Engineer: A tryptophan stands out on the helical face of this target, holo-[acyl-carrier-protein] synthase from the Bacteroidota/Chlorobiota group. The binder is an 86-residue minibinder.

Target sequence: MGSILGIGVDVVDVKRMKVAIDAWGPALVKKMFTETEVAYCKSKKKPHEHFAARFAAKEAVSKAMETGWSGQFRWRDVEVVNEISGAPKVVLHDYVASQLAQCKVHVSLSHTENTVVAFAIIEKKE

Starting binder: NNAYGGKSPAEKEELFQAFVKERAAATKEENSPEEADKIMDLFVKVDFSGLDPDAQVDMFEALLKEKGFMTPTLQGIVDKYKKLMQ

Backbone model:
Amino acid sequence: MGSILGIGVDVVDVKRMKVAIDAWGPALVKKMFTETEVAYCKSKKKPHEHFAARFAAKEAVSKAMETGWSGQFRWRDVEVVNEISGAPKVVLHDYVASQLAQCKVHVSLSHTENTVVAFAIIEKKE
Amino acid sequence: NNAYGGKSPAEKEELFQAFVKERAAATKEENSPEEADKIMDLFVKVDFSGLDPDAQVDMFEALLKEKGFMTPTLQGIVDKYKKLMQ
Repeated sequence: MGSILGIGVDVVDVKRMKVAIDAWGPALVKKMFTETEVAYCKSKKKPHEHFAARFAAKEAVSKAMETGWSGQFRWRDVEVVNEISGAPKVVLHDYVASQLAQCKVHVSLSHTENTVVAFAIIEKKE
Repeated sequence: NNAYGGKSPAEKEELFQAFVKERAAATKEENSPEEADKIMDLFVKVDFSGLDPDAQVDMFEALLKEKGFMTPTLQGIVDKYKKLMQ
């Protein structure tokens, strides 16, 4: 039976995400998002809602890991991809993948006006 | 809000967004790309910390001074927005 090892929630203001991306440009985008994530977000009618959603998911996973802002956690190591249905899934890379190798990561996203909420659960594999 | 006519939460949020734009522009103008990247990391950590705008301006100031990245231009921007948010 799998046990829950951690939970995390994050709330991201879409306008703050837009302002940050506009202010810093490609340097911030490359630091936060994979090329696959960028392509997906830019294909949508409201790209910054999708950027904010991915960032919120990454932060929610980070909080669920309880690692804080260690030097090894990178936002890019938590990649959000969408299935054909539109459902978000998480693909883990490098440091985060190694730390969570024996885990399942679940994420859920919701939008309210200019706000994105992400919820993450880290479950131990059986 | 306070009883003496302080800025509303919405007004402070708009001011904070202007603060972000001014900080980024000044940082990119005054620093090498490598230094600007390090300062950007600090900004993002503060800007998405969940603190109120006034607290974020204060945290930004403290972190820049602690890390040795404060400049007269950035200090001027901090002082401007502290006053605007009153």

How does the binder meet that tryptophan?

Analyst: All structures and binding outcomes here are computed, not measured. The tryptophan is target W24, and the binder's first two helices close around it. Nearby, the target offers hydrophobic L28, M32, F55 and W75, and positively charged R16 and K31. Each design is built on and compared with the reference, the best binder so far.

Engineer: I'm deciding whether to order M40G. Does it bind better or worse than the reference?

Analyst: Far worse, by prediction. From the binder's second helix, M40 lies against target W24, A27, L28 and K31. With glycine, no reliable complex emerges. Removing the side chain probably leaves a hydrophobic gap, and glycine also tends to loosen helices.

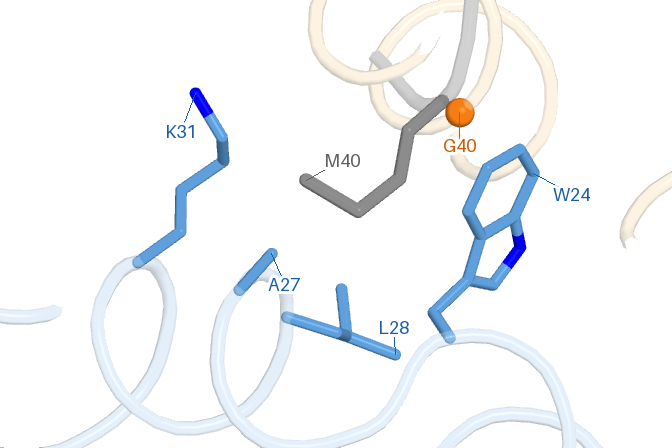
M40G laid onto the reference pose, with the old side chain gray, the new residue orange, and target W24, A27, L28 and K31 blue. Each close-up shows one of several predicted models, with close polar atoms joined by dashes; the discussion ignores those that don't recur across predictions.

Engineer: Tag L51I as better, worse or a tie.

Analyst: Worse, with a large predicted drop. Binder L51, in a loop, only grazes target R16. Isoleucine makes a backbone hydrogen bond to R16, but the pose shifts and binder V44 loses target W75. Branching nearer the backbone may reshape the loop, at a cost the new bond cannot repay.

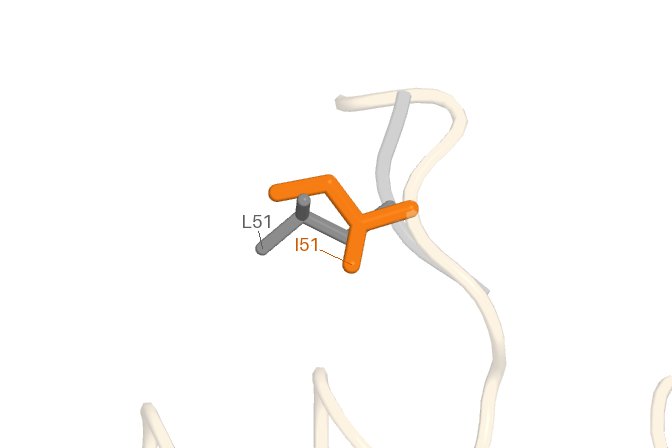
L51I with the old binder laid onto the new pose, and no target residue near enough to draw.

Engineer: Say whether T27I raises binding.

Analyst: It doesn't; predicted binding falls. Binder T27, in the first helix, rests against target W24, and so does isoleucine. Elsewhere, binder F48 trades its contact with target R16 for one with M32. Replacing a hydroxyl with a larger hydrocarbon group may nudge the binder out of its fit.

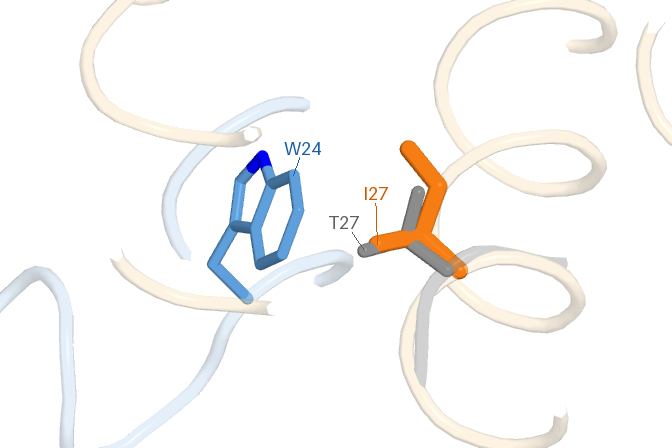
T27I beside target W24.

Engineer: Would A24E bind better or worse if I ordered it?

Analyst: Much worse, the model predicts. Binder A24, in the first helix, nestles against target A23 and W24, whereas the glutamate variant has no dependable placement. A long, charged side chain probably finds neither room nor a charge partner on that nonpolar surface.

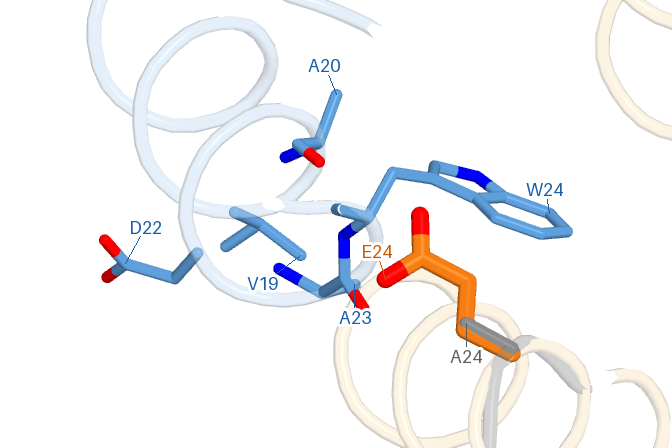
A24E laid onto the reference pose, near target V19, A20, D22, A23 and W24.

Engineer: Which tag does K45V get?

Analyst: Worse, and by a wide predicted margin. Binder K45, in the second helix, leans on target W69; with valine, the model cannot place the binder with certainty. Lysine's long chain can lie along an aromatic ring that valine may not reach, and valine is less suited to a helix.

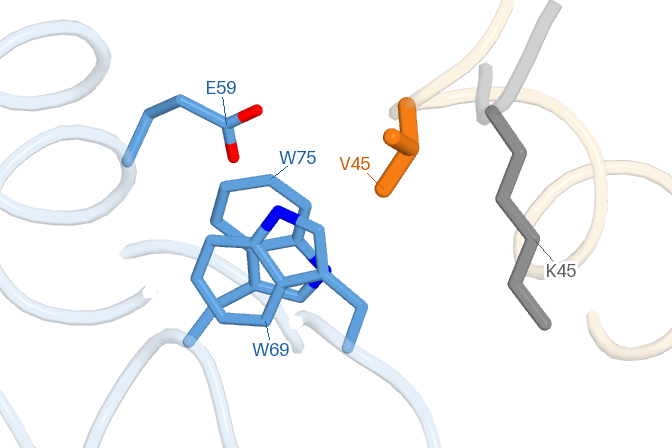
K45V with target E59, W69 and W75.

Engineer: Does A36V raise binding?

Analyst: No, it lowers predicted binding sharply. Binder A36, in the second helix, just brushes target W24, and the valine variant yields no trustworthy complex. So faint a contact doesn't explain the loss. Valine may crowd the binder's own helices.

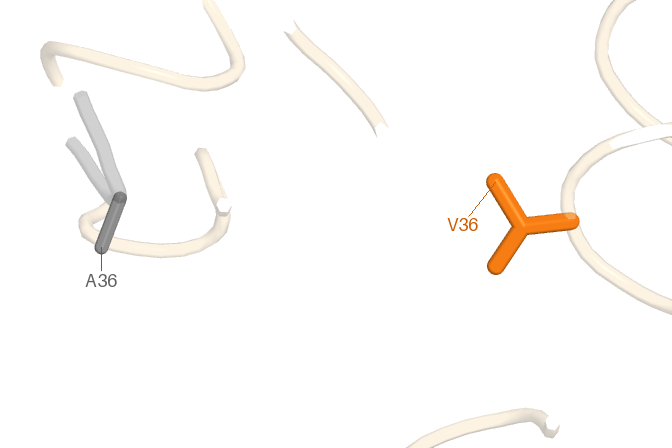
A36V laid onto the reference pose, with no target residue close enough to show.

Engineer: I'm considering A24S. Better or worse than the reference?

Analyst: Far worse in the prediction. Serine touches target A23 and W24 just as binder A24 does, so the contacts alone don't account for it. Its hydroxyl may be shielded from water without gaining a partner. Together with A24E, this suggests the position needs to be nonpolar as well as small.

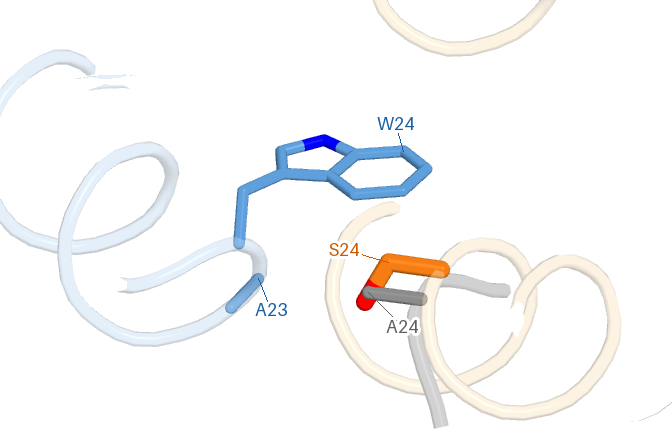
A24S against target A23 and W24.

Engineer: Give T27L a tag.

Analyst: Worse, with a steep computed decline. Leucine keeps threonine's contact with target W24, but binder F43 loses W24, binder V44 loses target M32, and binder Q56 loses its hydrogen bond to target R16. As with isoleucine, extra bulk here seems to disturb distant parts of the interface.

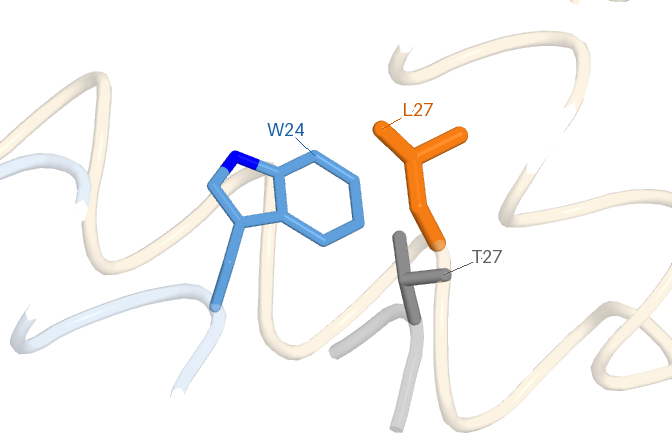
T27L next to target W24.

Engineer: Say whether P53N strengthens binding.

Analyst: It doesn't; it is predicted to weaken it greatly. Binder P53, in the third helix, makes only glancing contact with target R16. Asparagine leaves the binding arrangement unresolved. Proline's rigidity may help start that helix and position the preceding loop, though the contacts can't establish this.

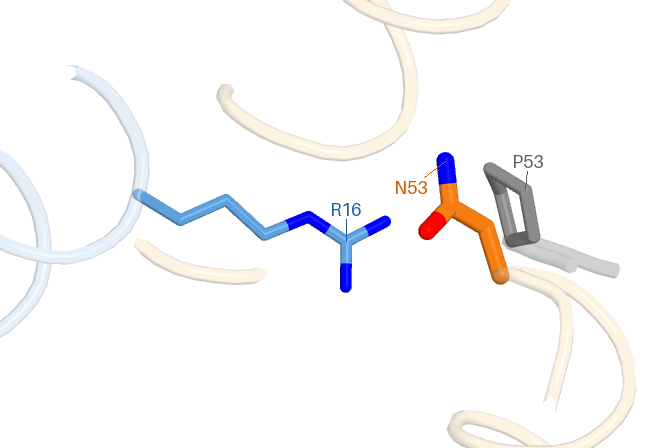
P53N laid onto the reference pose, near target R16.

Engineer: If I order V44I, should I expect better or worse binding?

Analyst: Better; predicted binding improves. Binder V44, in the second helix, touches target M32 and W75. Isoleucine keeps both and also reaches L28 and F55. Its extra carbon appears to fill spare room in this hydrophobic pocket while preserving valine's branched shape. V44I becomes the reference.

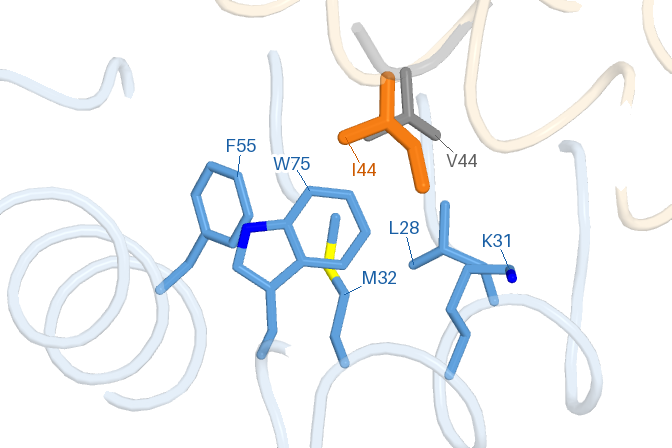
V44I among target L28, K31, M32, F55 and W75.

Engineer: Tag F48L against that reference.

Analyst: Worse, as predicted binding goes. Binder F48, in the second helix, spans target V12, R16, M17, A20 and F55; leucine gives up V12 and A20. Binder K45 gains a salt bridge to target E59, and the backbone hydrogen bond to R16 passes from binder D47 to S49 and L51. These polar gains apparently cannot replace the ring's broad coverage.

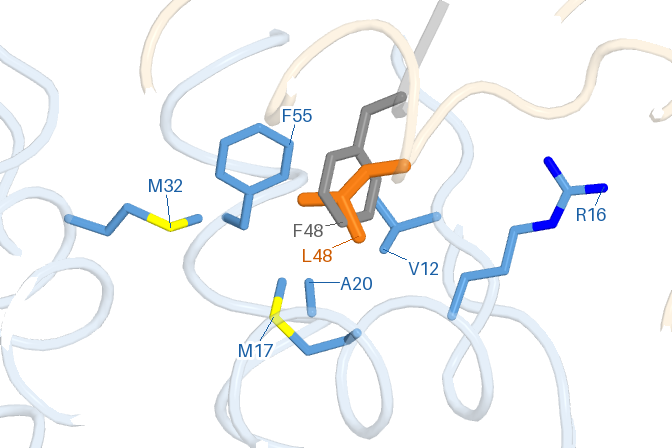
F48L with target V12, R16, M17, A20, M32 and F55.

Engineer: Is binding raised by F16Y?

Analyst: No, the prediction is a large fall. Binder F16, in the first helix, sits against target R16, but the tyrosine variant has no convincing docked structure. The only addition is a hydroxyl, which may clash or become buried without a hydrogen-bond partner.

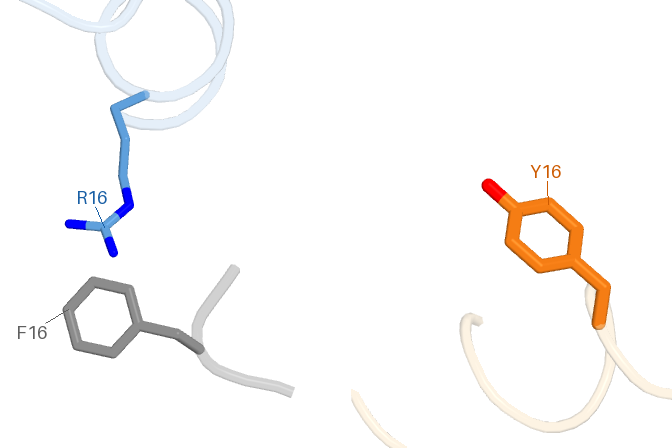
F16Y laid onto the reference pose, beside target R16.

Engineer: I'm weighing an order for F43Q. Does it bind better or worse?

Analyst: Better; computed binding rises. Binder F43, in the second helix, presses against target W24, while glutamine only skims it. The contacts don't explain the gain. Perhaps removing the bulky ring lets neighboring side chains settle around the tryptophan. The reference now carries F43Q/V44I.

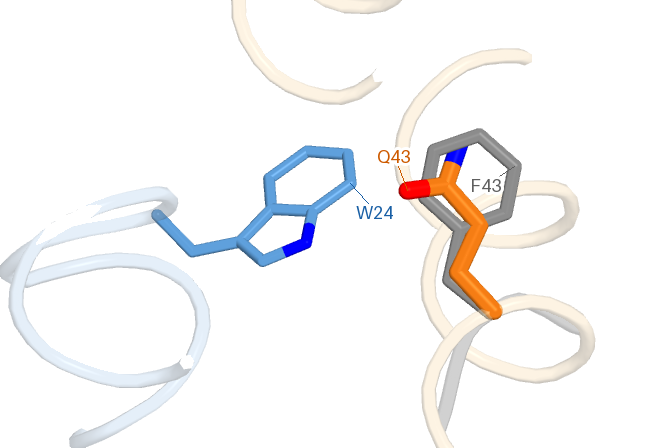
F43Q near target W24.

Engineer: Better, worse or tie for Q56N?

Analyst: Worse, by a long way in the prediction. Binder Q56, in the third helix, hydrogen-bonds to target R16. With asparagine, the model settles on no clear complex. The amide remains but sits one carbon closer to the backbone, possibly too short to reach the arginine.

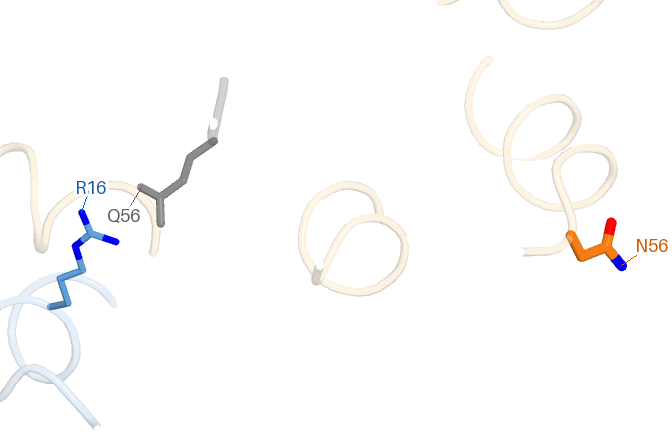
Q56N laid onto the reference pose, with target R16.

Engineer: Say whether M59Q improves binding.

Analyst: It doesn't; expected binding drops heavily. Binder M59, in the third helix, has no consistent contact with the target, yet glutamine leaves the complex uncertain. The interface offers no explanation. Methionine may support the binder's hydrophobic core, where a polar amide would be unwelcome.

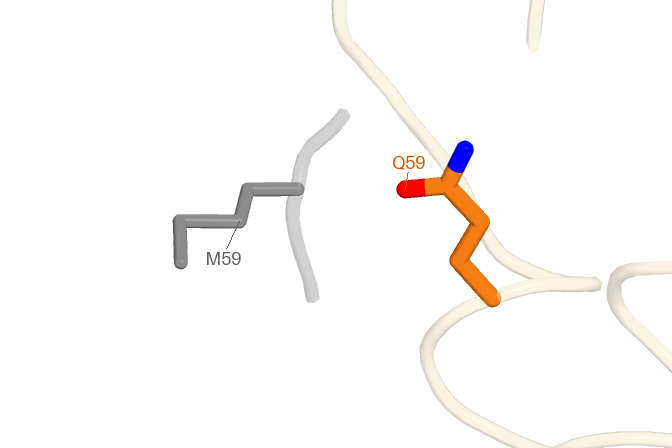
M59Q laid onto the reference pose, with no target residue within drawing range.

Engineer: Would ordering D47I get me a better or worse binder?

Analyst: Neither; predicted binding is about the same. Binder D47, in the second helix, hydrogen-bonds to target R16 through its backbone. Isoleucine retains that bond and adds side-chain contact with R16 and A20, and binder L51 gains a backbone bond to R16. However, binder K21 loses target V19, and binder Q56 loses its bond to R16. Gains and losses seem to cancel, and the reference keeps D47.

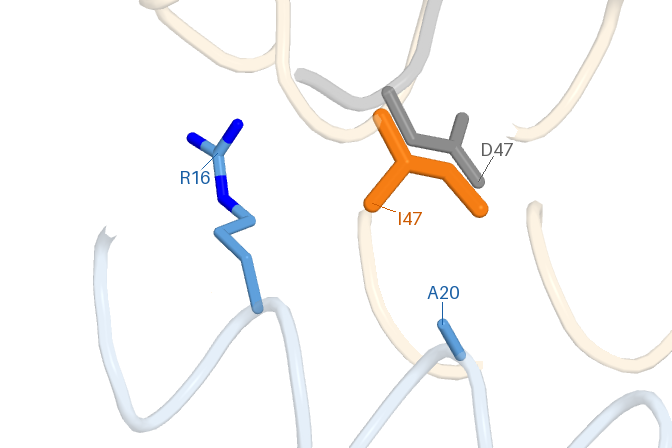
D47I with target R16 and A20.

Engineer: What's the tag for I44E?

Analyst: Worse, and the predicted loss is large. Binder I44 sits among target L28, M32, F55 and W75; glutamate gives no credible bound structure. Burying a charge in that pocket is probably costly, consistent with nonpolar valine and isoleucine both fitting there.

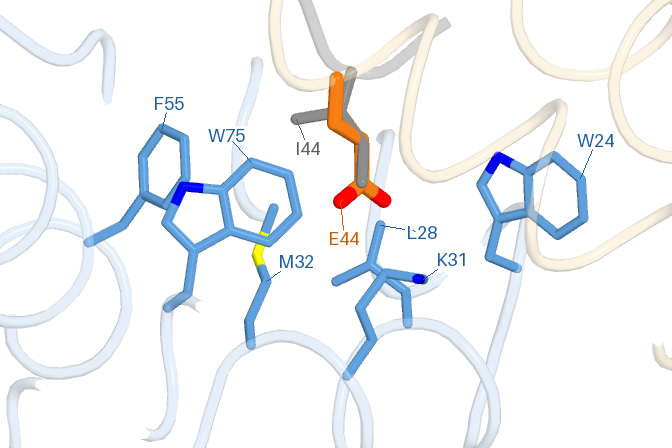
I44E laid onto the reference pose, amid target W24, L28, K31, M32, F55 and W75.

Engineer: Which design comes out best overall?

Analyst: F43Q/V44I, which has a confidently modelled interface and is predicted to bind far better than the starting binder.

Final binder: NNAYGGKSPAEKEELFQAFVKERAAATKEENSPEEADKIMDLQIKVDFSGLDPDAQVDMFEALLKEKGFMTPTLQGIVDKYKKLMQ

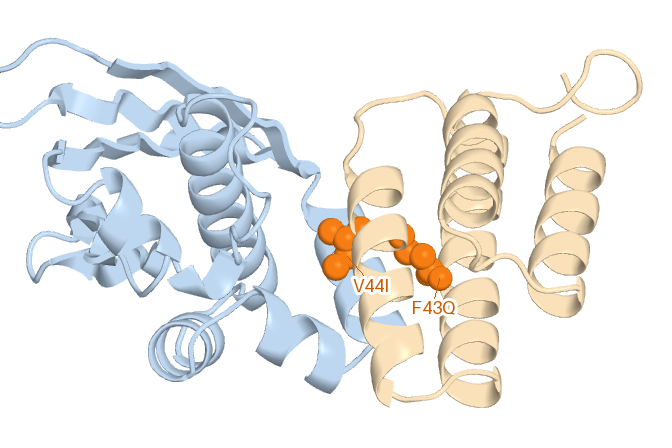
The whole final complex, with the target pale blue, the binder pale orange, and the F43Q/V44I side chains as orange spheres.

Engineer: So what does this target want from a binder?

Analyst: The predictions favor closely fitted hydrophobic side chains along the second helix: M40 across target W24, A27, L28 and K31; I44 in the pocket of L28, M32, F55 and W75; and the F48 ring over V12, R16, M17, A20 and F55. Around target W24 they favor restraint, with alanine at binder positions 24 and 36, threonine at 27, and glutamine over phenylalanine at 43.

At target R16, they favor the binder's F16 ring and Q56's full reach, while binder 47 bonds through its backbone and accepts either aspartate or isoleucine. Salt bridges run from binder E13 to target R16 and from binder D37 and D41 to target K31, though no substitution tests them.

The predictions argue against polar groups at binder 24, charge at 44, shorter side chains at 40, 48 or 56, and added bulk at 27 or 36. They also favor keeping binder K45, L51, P53 and M59, where substitutions carry large predicted costs even though these residues make little direct contact with the target.